# Reading a Minibinder Interface on EspC

The target is the excreted virulence factor EspC (Type VII ESX diderm) from Pseudonocardia.

Target sequence: MSDLGEVRAVLAGVAEQLGSAYQQAGIARARLEDAVAVLDGLGEQHSEPLVPAELLQATEELERGLGLITGGASAVADIDARL

Starting minibinder sequence: MDILDSFESIIKALEAIAERTGKINPKLSKILQKKLKNIKKIPDSDDPNSPEALKKFFKAVSDFLDDIIDKLSD

The predicted pose of the binder on its target:
């Protein structure tokens, strides 16, 4: 296997793992939104706010994390294209 | 901006949720605290920015949230 072929195989593996990480982050975001709805409903029923302020910040950071993963995947694709 | 800052922010939110859940479901709160301990270990790995660490972290966060949705939605 050529050195270029080895580099491309490594890049493909990294790209696949980044795609998998992105998928898991998307699932976590969806679950977060569903959990907020559940906690809001229970908070109303129990007159006890269950959705902490930290959760809104976490939602923003999760979206930033998705952006970082996407940026990494774009960087890998750019490197591969230049080979 | 650093992915470790994002992990820390998410962990703080999960801690707050587990604590507040204890007011209405102490048994679930204990389960959530146990899961949270495992989540906190992931940033301590050799390469917390690796795709494998990211996948592990978000999967564990999803599992934590699934317990909330499943156990508190009725």
């Amino acid at each position: 296997m050529s050195d270029l072929g080895e580099v491309r195989a490594v890049l493909a593996g990294v790209a696949e793992q980044l795609g998998s990480a992105y998928q898991q982050a998307g699932i976590a975001r969806a679950r977060l939104e569903d959990a907020v709805a559940v906690l809001d409903g229970l908070g109303e029923q129990h007159s006890e706010p269950l959705v902490p302020a930290e959760l809104l910040q976490a939602t923003e950071e999760l979206e930033r994390g998705l952006g970082l993963i996407t940026g990494g995947a774009s960087a890998v694709a750019d490197i591969d294209a230049r080979l | 901006m650093d992915i470790l800052d994002s992990f820390e922010s998410i962990i703080k939110a999960l801690e707050a949720i587990a604590e507040r859940t204890g007011k209405i479901n102490p048994k679930l709160s204990k389960i959530l605290q146990k899961k949270l301990k495992n989540i906190k270990k992931i940033p301590d790995s050799d390469d917390p920015n690796s795709p494998e660490a990211l996948k592990k972290f978000f999967k564990a966060v999803s599992d934590f949230l699934d317990d909330i949705i499943d156990k508190l939605s009725d």

Structures and binding effects alike are computed, the effects being judged from modelled complexes; nothing here is measured.

## 1. Positions 6 and 55

Q: Candidate 1 carries two mutations in the starting binder: Ser6→Ile in helix 1 and Lys55→Ala in helix 3. What happens to the complex?

A: The pair is predicted to stabilize the complex, and it becomes the current lead. Ser6 hydrogen-bonds to target Glu61, side chain and backbone; Ile6 gives that up but still rests against Glu61. Lys55 loses a hydrogen bond to target Ser20, while Ala55 keeps touching Ala21. Less polar side chains may suit these spots, though the two effects can't be separated.

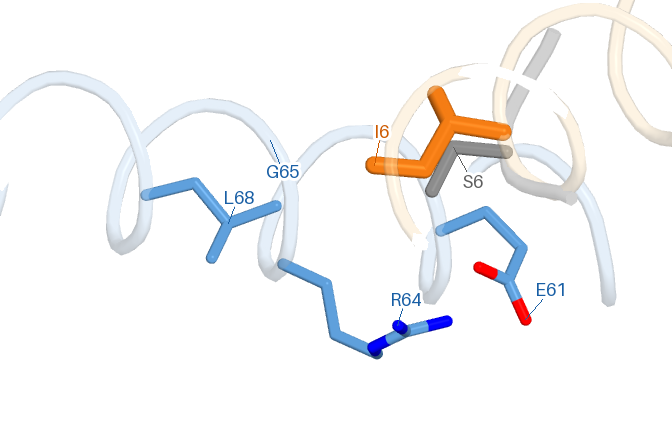
Ser6→Ile beside target residues Glu61, Arg64, Gly65 and Leu68, with the old side chain in gray, the new one in orange and the target in blue. These views use one predicted model apiece and draw its polar contacts as dashes; the text counts only contacts that most of the models share.

## 2. Position 51

Q: Candidate 2 makes one mutation, Pro51→Arg, at the start of helix 3. Does the longer, charged side chain help?

A: No, it is predicted to destabilize the complex, so the current lead stays. Pro51 sits against target Gln17 and Leu18. Arg51 keeps both neighbors, reaches Val14 and adds a hydrogen bond to Gln17. More contacts don't mean a better prediction here; perhaps a long, charged chain is simply a poorer fit than compact proline.

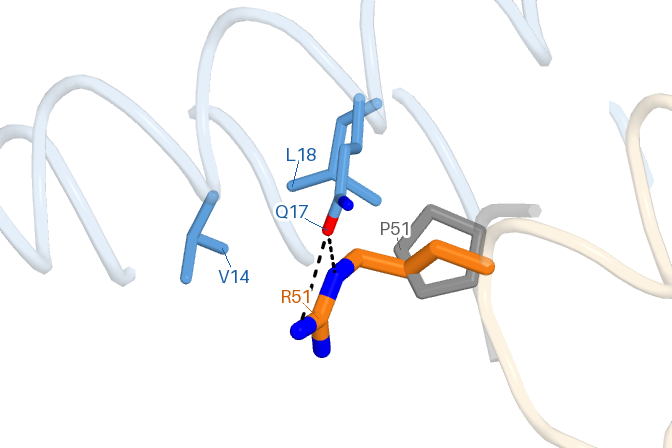
Pro51→Arg with target residues Val14, Gln17 and Leu18.

## 3. Positions 17, 20 and 72

Q: Candidate 3 combines Ile17→Leu and Arg20→Thr in helix 1 with Leu72→Trp near the end of helix 3. How does the trio fare?

A: It is predicted to destabilize the complex, and the current lead is kept. Leu17 loses target Leu39 but holds Pro52 and Leu55. Thr20 loses Arg20's hydrogen bonds to the backbone of Pro49 and Val51, and touches only Leu50. Trp72 gains Leu39 and Leu50 beside Leu42. The short Thr20 may be part of the problem, but no single mutation can be blamed.

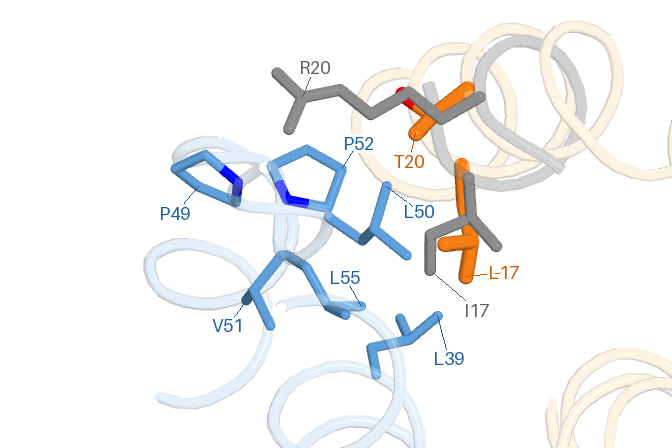
Arg20→Thr and Ile17→Leu with target residues Leu39, Pro49, Leu50, Val51, Pro52 and Leu55.

## 4. Position 6 again

Q: Candidate 4 trims the current lead's helix 1 residue with Ile6→Val. Does losing a little bulk matter?

A: Hardly: the complex is predicted to be about as stable as before, and the current lead is not replaced. Val6 still rests against target Glu61, as Ile6 does. The two side chains are both branched and nonpolar, which probably makes them interchangeable here.

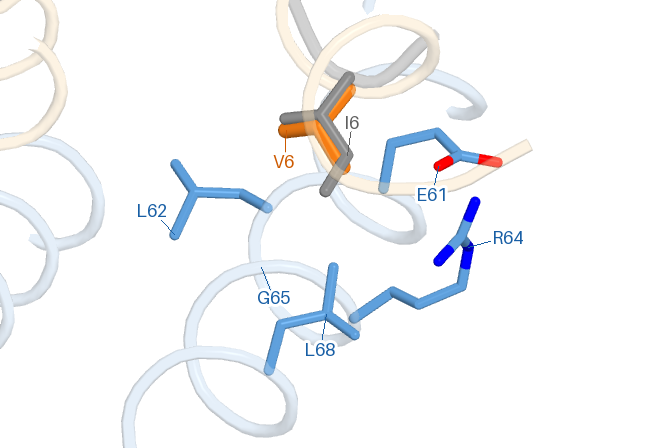
Ile6→Val with target residues Glu61, Leu62, Arg64, Gly65 and Leu68.

## 5. Positions 16, 52 and 69

Q: Candidate 5 joins Ala16→Gln in helix 1 to Glu52→Gln and Ile69→Glu in helix 3. What do three more polar or differently charged residues do?

A: Together they are predicted to destabilize the complex; the current lead holds. Gln16 keeps its contact with target Pro52, and Gln52 adds a hydrogen bond to Gln17. Ile69, by contrast, gives up contacts with Arg31, Asp34 and Ala35, leaving Glu69 close to the like-charged Asp34. That repulsion is a plausible cause, although the trio doesn't isolate it.

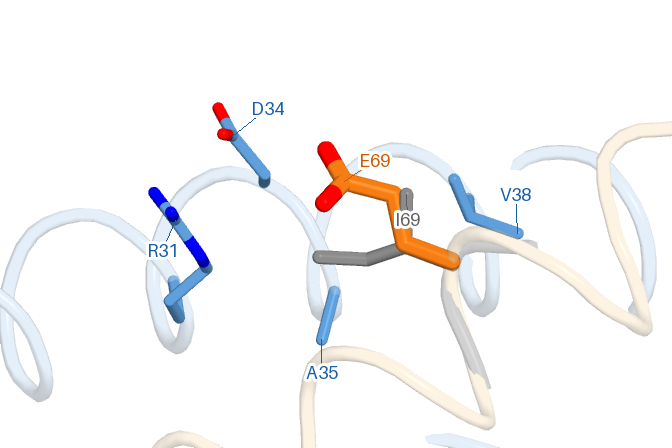
Ile69→Glu with target residues Arg31, Asp34, Ala35 and Val38.

## 6. Positions 1 and 3

Q: Candidate 6 changes the binder's beginning, with Met1→Ser in the leading loop and Ile3→Met in helix 1. Does this end of the chain matter?

A: It seems to: the pair is predicted to stabilize the complex and becomes the current lead. Residue 1 has no steady target contact before or after. Met3 keeps Ile3's place against target Leu68, and nearby Asp2 now touches Arg64. These contacts don't settle why the candidate improves, or which mutation is responsible.

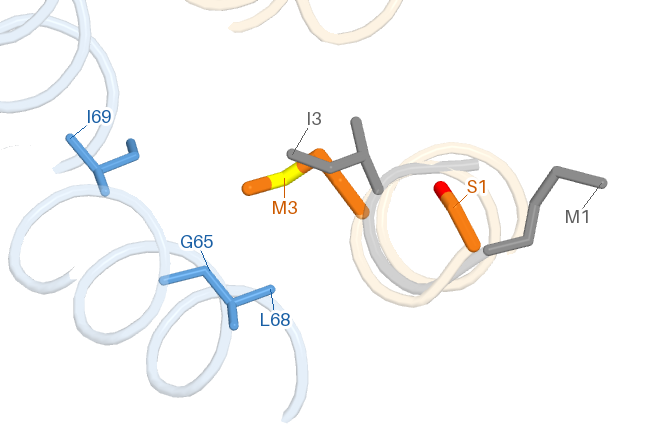
Ile3→Met and Met1→Ser with target residues Gly65, Leu68 and Ile69.

## 7. Positions 6 and 58

Q: Candidate 7 puts a charge in helix 1 with Ile6→Asp and a hydroxyl in helix 3 with Phe58→Tyr. Is the pair tolerated?

A: It is predicted to destabilize the complex, so the current lead remains. Asp6 forms a salt bridge with target Arg64 but also sits close to the like-charged Glu61. Tyr58 keeps all of Phe58's contacts, with Gln24, Ala25 and Ala28. The repulsion at Glu61 may outweigh the new salt bridge, but the pair leaves this unproven.

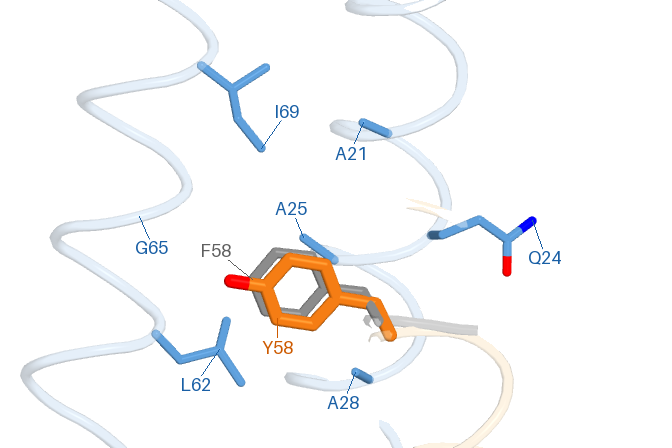
Phe58→Tyr with target residues Ala21, Gln24, Ala25, Ala28, Leu62, Gly65 and Ile69.

## 8. Positions 2 and 20

Q: Candidate 8 makes two helix 1 mutations, Asp2→Ser and Arg20→Lys. What follows from removing one charge and keeping another?

A: No clear change in stability is predicted, and the current lead stays in place. Asp2 has a salt bridge with target Arg64, while Ser2 has only a faint contact with Leu68. Lys20 drops Arg20's hydrogen bonds to the backbone of Pro49 and Val51 but still lies against Leu50 and Pro52. As a pair, these losses appear affordable.

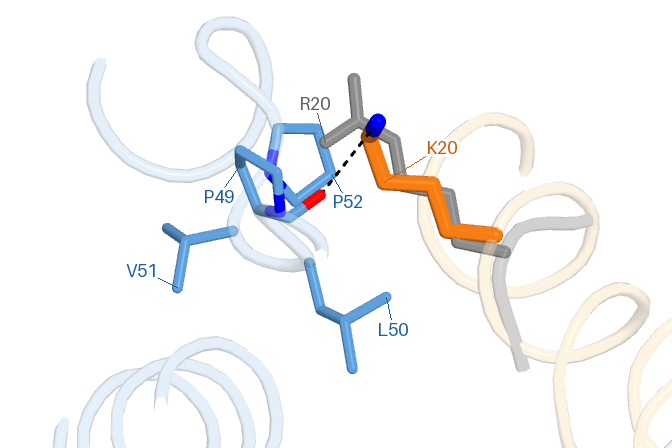
Arg20→Lys with target residues Pro49, Leu50, Val51 and Pro52.

## 9. Positions 2 and 66

Q: Candidate 9 pairs Asp2→Trp in helix 1 with Asp66→Thr in helix 3. Can a large aromatic and a small polar residue replace two acids?

A: This pair is predicted to destabilize the complex strongly, and the current lead is unchanged. Trp2 swaps the salt bridge with target Arg64 for contact with Leu68, where Met3 loses its own place. Thr66 replaces a salt bridge to Arg31 with a hydrogen bond. Crowding by the bulky Trp2 may contribute, but the shares of the two mutations are unknown.

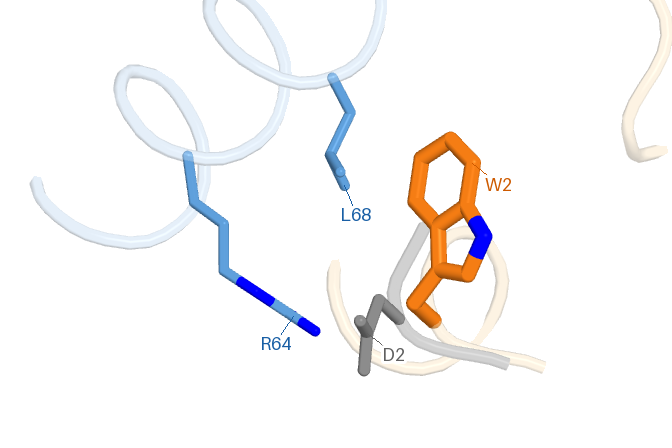
Asp2→Trp with target residues Arg64 and Leu68.

## 10. Position 12

Q: Candidate 10 reverses a charge in helix 1 with Lys12→Glu. Does the target notice?

A: Apparently not: predicted stability is about the same, and the current lead carries on. Both Lys12 and Glu12 only graze target Glu54. So slight a contact probably gives the charge little influence.

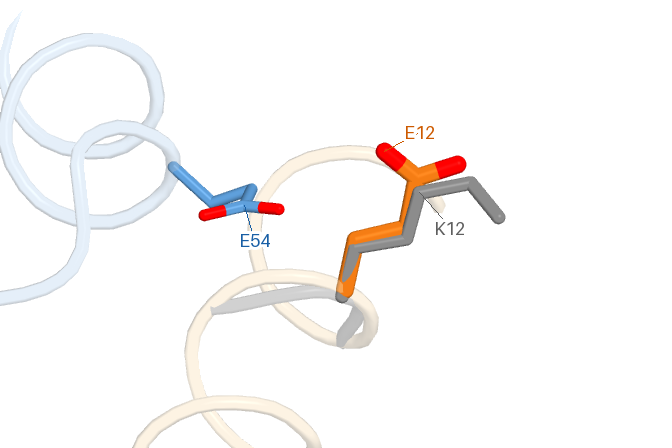
Lys12→Glu with target residue Glu54.

## 11. Position 62

Q: Candidate 11 enlarges one helix 3 side chain with Ser62→Leu. Does more nonpolar surface help?

A: Quite the opposite; it is predicted to destabilize the complex by a large margin, and the current lead stands. Ser62's side chain hydrogen-bonds to the backbone of target Ala28. Leu62 loses that bond but touches Gln24, Ile27, Ala28 and Arg31. Its bulk is the likely difficulty, despite the wider contact.

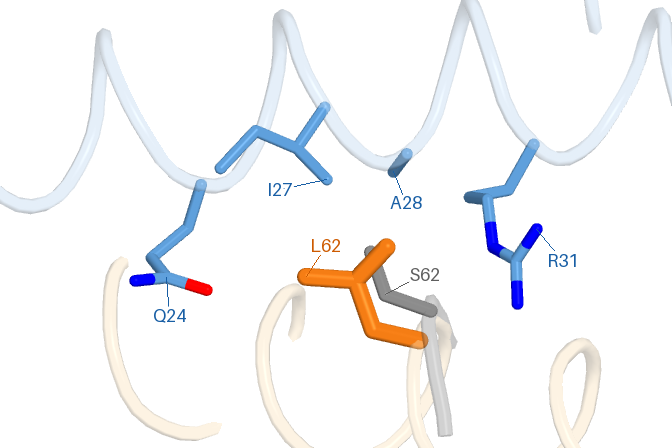
Ser62→Leu with target residues Gln24, Ile27, Ala28 and Arg31.

## 12. Position 17

Q: Candidate 12 shortens a helix 1 side chain with Ile17→Val. What does the smaller residue do?

A: It is predicted to stabilize the complex, making this candidate the current lead. Val17 keeps all three of Ile17's target neighbors: Leu39, Pro52 and Leu55. Elsewhere, Ile24 gains Leu50 while Asp2 loses Arg64. The mutation acts alone, so the gain belongs to it, but the contacts don't explain it.

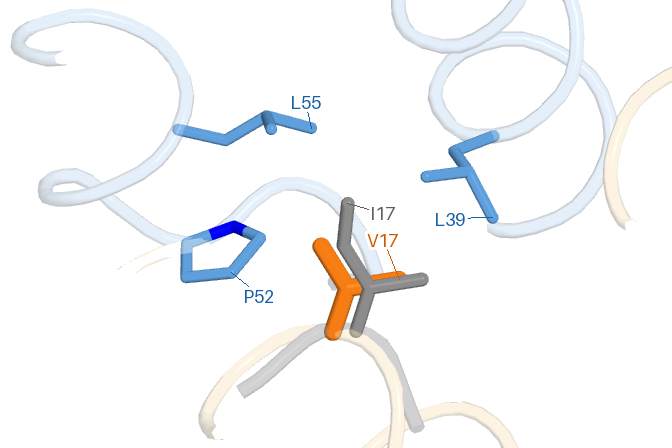
Ile17→Val with target residues Leu39, Pro52 and Leu55.

## 13. Positions 20 and 71

Q: Candidate 13 brings Arg20→Lys in helix 1 together with Lys71→Glu in helix 3. Does the complex change?

A: Very little, by prediction, so the current lead is retained. Lys20 keeps Arg20's hydrogen bond to the backbone of target Pro49 and its contacts with Leu50 and Pro52. Residue 71 has no steady target contact in either form. Preserved positive charge at position 20 fits the quiet outcome.

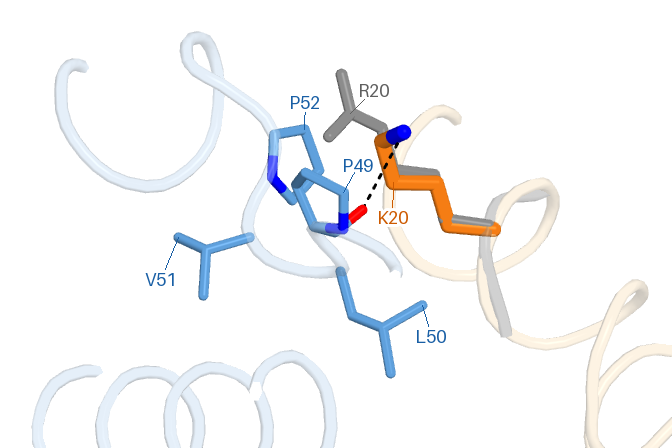
Arg20→Lys with target residues Pro49, Leu50, Val51 and Pro52.

## 14. Positions 20, 38 and 54

Q: Candidate 14 again includes Arg20→Lys, now with Asn38→Ala in helix 2 and Leu54→Gln in helix 3. How does this combination compare?

A: It is predicted to stabilize the complex and takes over as the current lead. Lys20 again preserves Arg20's contacts, and residue 38 has no steady target contact. Leu54 rests against target Ala21 and Ile69, whereas Gln54 only grazes them. The contacts don't account for the gain, which can't be assigned to one mutation.

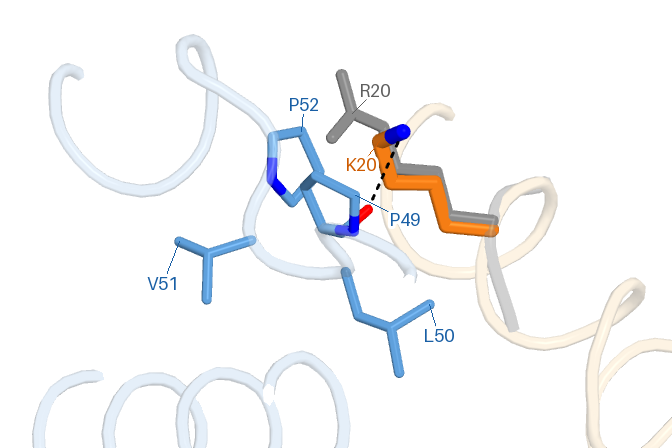
Arg20→Lys with target residues Pro49, Leu50, Val51 and Pro52.

## 15. Positions 2, 33 and 62

Q: Candidate 15 combines Asp2→Ser in helix 1, Gln33→Lys in helix 2 and Ser62→Ala in helix 3. What is the net effect?

A: Close to none: predicted stability barely moves, and the current lead is kept. Residue 2 grazes target Arg64 and Leu68 in both forms, and residue 33 makes no steady contact. Ala62 loses the side-chain hydrogen bond to Ala28's backbone, but touches Ile27 and Ala28, and its own backbone hydrogen-bonds to Arg31. Being small, Ala62 probably fits where a larger residue would not.

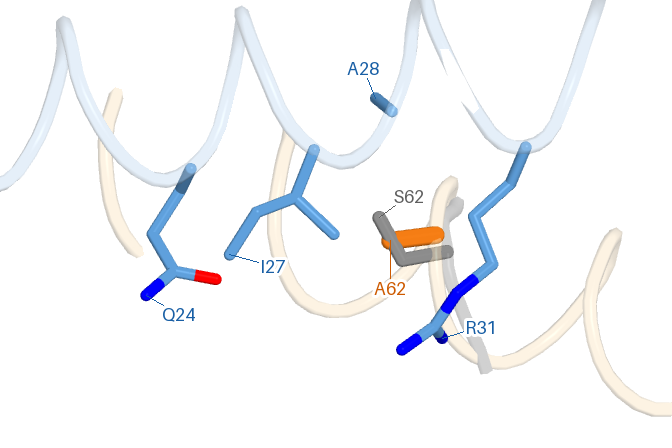
Ser62→Ala with target residues Gln24, Ile27, Ala28 and Arg31.

## 16. Positions 58 and 61

Q: Candidate 16 changes two helix 3 neighbors, Phe58→Asn and Val61→Leu. Can polarity at one be balanced by bulk at the other?

A: Evidently not here: the pair is predicted to destabilize the complex greatly, and the current lead remains. Phe58 lies against target Gln24, Ala25, Ala28 and Leu62. Asn58 hydrogen-bonds to Gln24 but loses Ala25 and Leu62, while Leu61 gains Ala28 and Leu32. The whole modelled binder also shifts. Losing the large aromatic ring may matter, though Leu61 could contribute.

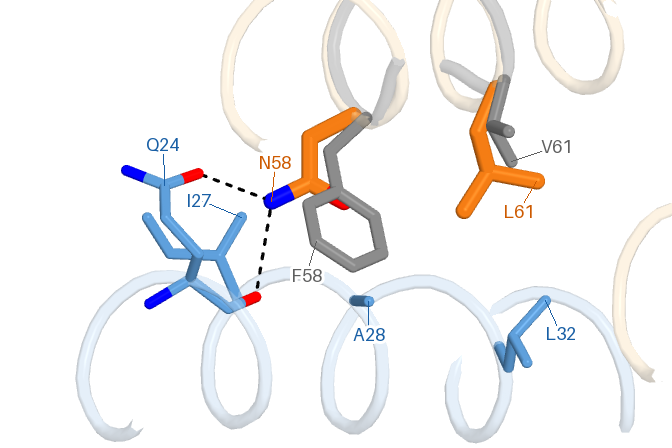
Phe58→Asn and Val61→Leu with target residues Gln24, Ile27, Ala28 and Leu32, the old binder laid onto the new pose.

## 17. Positions 58 and 61 again

Q: Candidate 17 revisits the same two places with Phe58→Tyr and Val61→Ile. Do these closer relatives behave differently?

A: They leave predicted stability about where it was, and the current lead does not change. Tyr58 retains Phe58's contacts with target Gln24, Ala25, Ala28 and Leu62. Ile61 makes firmer contact with Ala28 than Val61 does. Keeping an aromatic ring at position 58 likely helps preserve the interface.

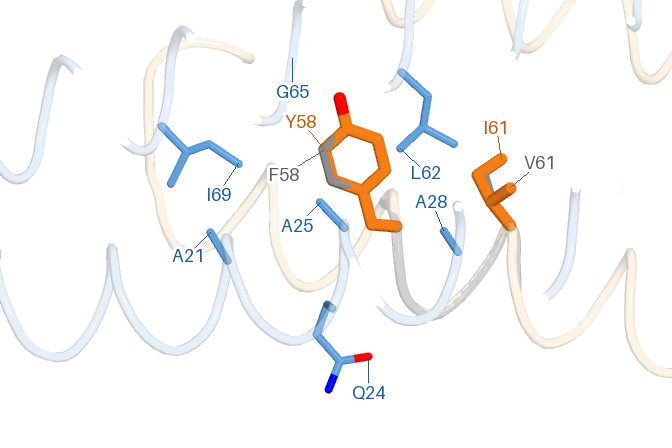
Phe58→Tyr and Val61→Ile with target residues Ala21, Gln24, Ala25, Ala28, Leu62, Gly65 and Ile69.

## 18. Positions 23 and 67

Q: Candidate 18 replaces two charges with nonpolar side chains: Lys23→Leu in helix 1 and Asp67→Val in helix 3. Is either charge needed?

A: Not as far as this pair shows, since predicted stability is about the same; the current lead is not replaced. Lys23 has a salt bridge with target Glu48. Leu23 loses it but still touches Glu48, and residue 67 has no steady target contact. The remaining contact may make up for the lost charge pairing.

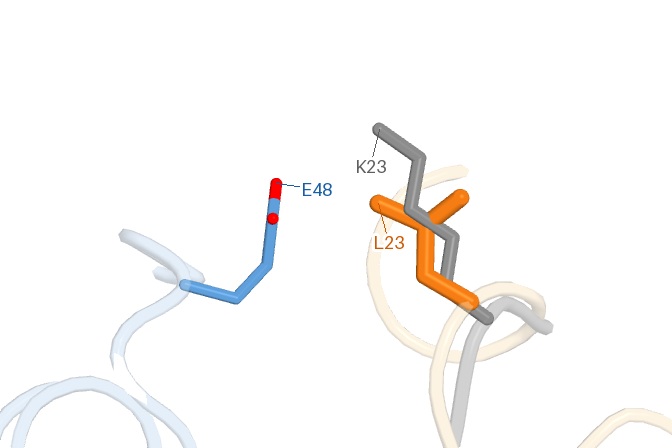
Lys23→Leu with target residue Glu48.

## The best design

The overall best is the lead set by candidate 14, predicted to stabilize the complex far more than the starting binder. It carries Met1→Ser, Ile3→Met, Ser6→Ile, Ile17→Val, Arg20→Lys, Asn38→Ala, Leu54→Gln and Lys55→Ala.

Final binder sequence: SDMLDIFESIIKALEAVAEKTGKINPKLSKILQKKLKAIKKIPDSDDPNSPEAQAKFFKAVSDFLDDIIDKLSD

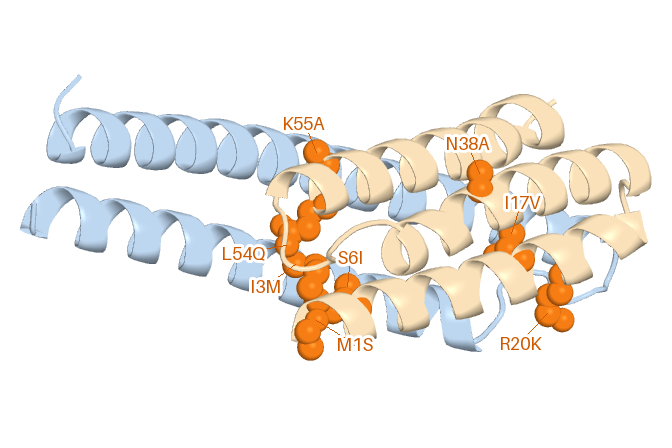
The whole final complex, with the target in pale blue, the binder in pale orange and the side chains that differ from the start as orange spheres.

## What this target wants from a binder

The predictions favor two binder helices, 1 and 3, carrying the interface. In helix 1, position 6 suits a branched nonpolar residue, Ile or Val, beside target Glu61; Asp appears only in a weaker pair. Position 17 favors Val over Ile near Leu39, Pro52 and Leu55. Position 20 accepts Lys or Arg by Leu50 and Pro52, while Thr is doubtful, having been tried only within a weaker trio.

In helix 3, compact Pro51 is preferred to Arg beside Gln17 and Leu18. Position 58 looks best kept aromatic, Phe or Tyr, against Gln24, Ala25 and Ala28, though Asn was tested only alongside Leu61. Position 62 needs a small residue near Ala28: Ser or Ala is tolerated, and Leu is clearly unfavorable. Ile69 is worth keeping near Asp34, where Glu is suspect but not isolated.

Charge needs case-by-case judgment. Reversing it at position 12 changes little, and the salt bridges of Asp2 and Lys23 look dispensable in the combinations tried. Asp66's link to Arg31 is a safer one to keep, since its only replacement comes in a much weaker pair with Trp2. Above all, avoid counting contacts as proof of improvement: Arg51 and Leu62 both gain neighbors, yet both are predicted to weaken the complex.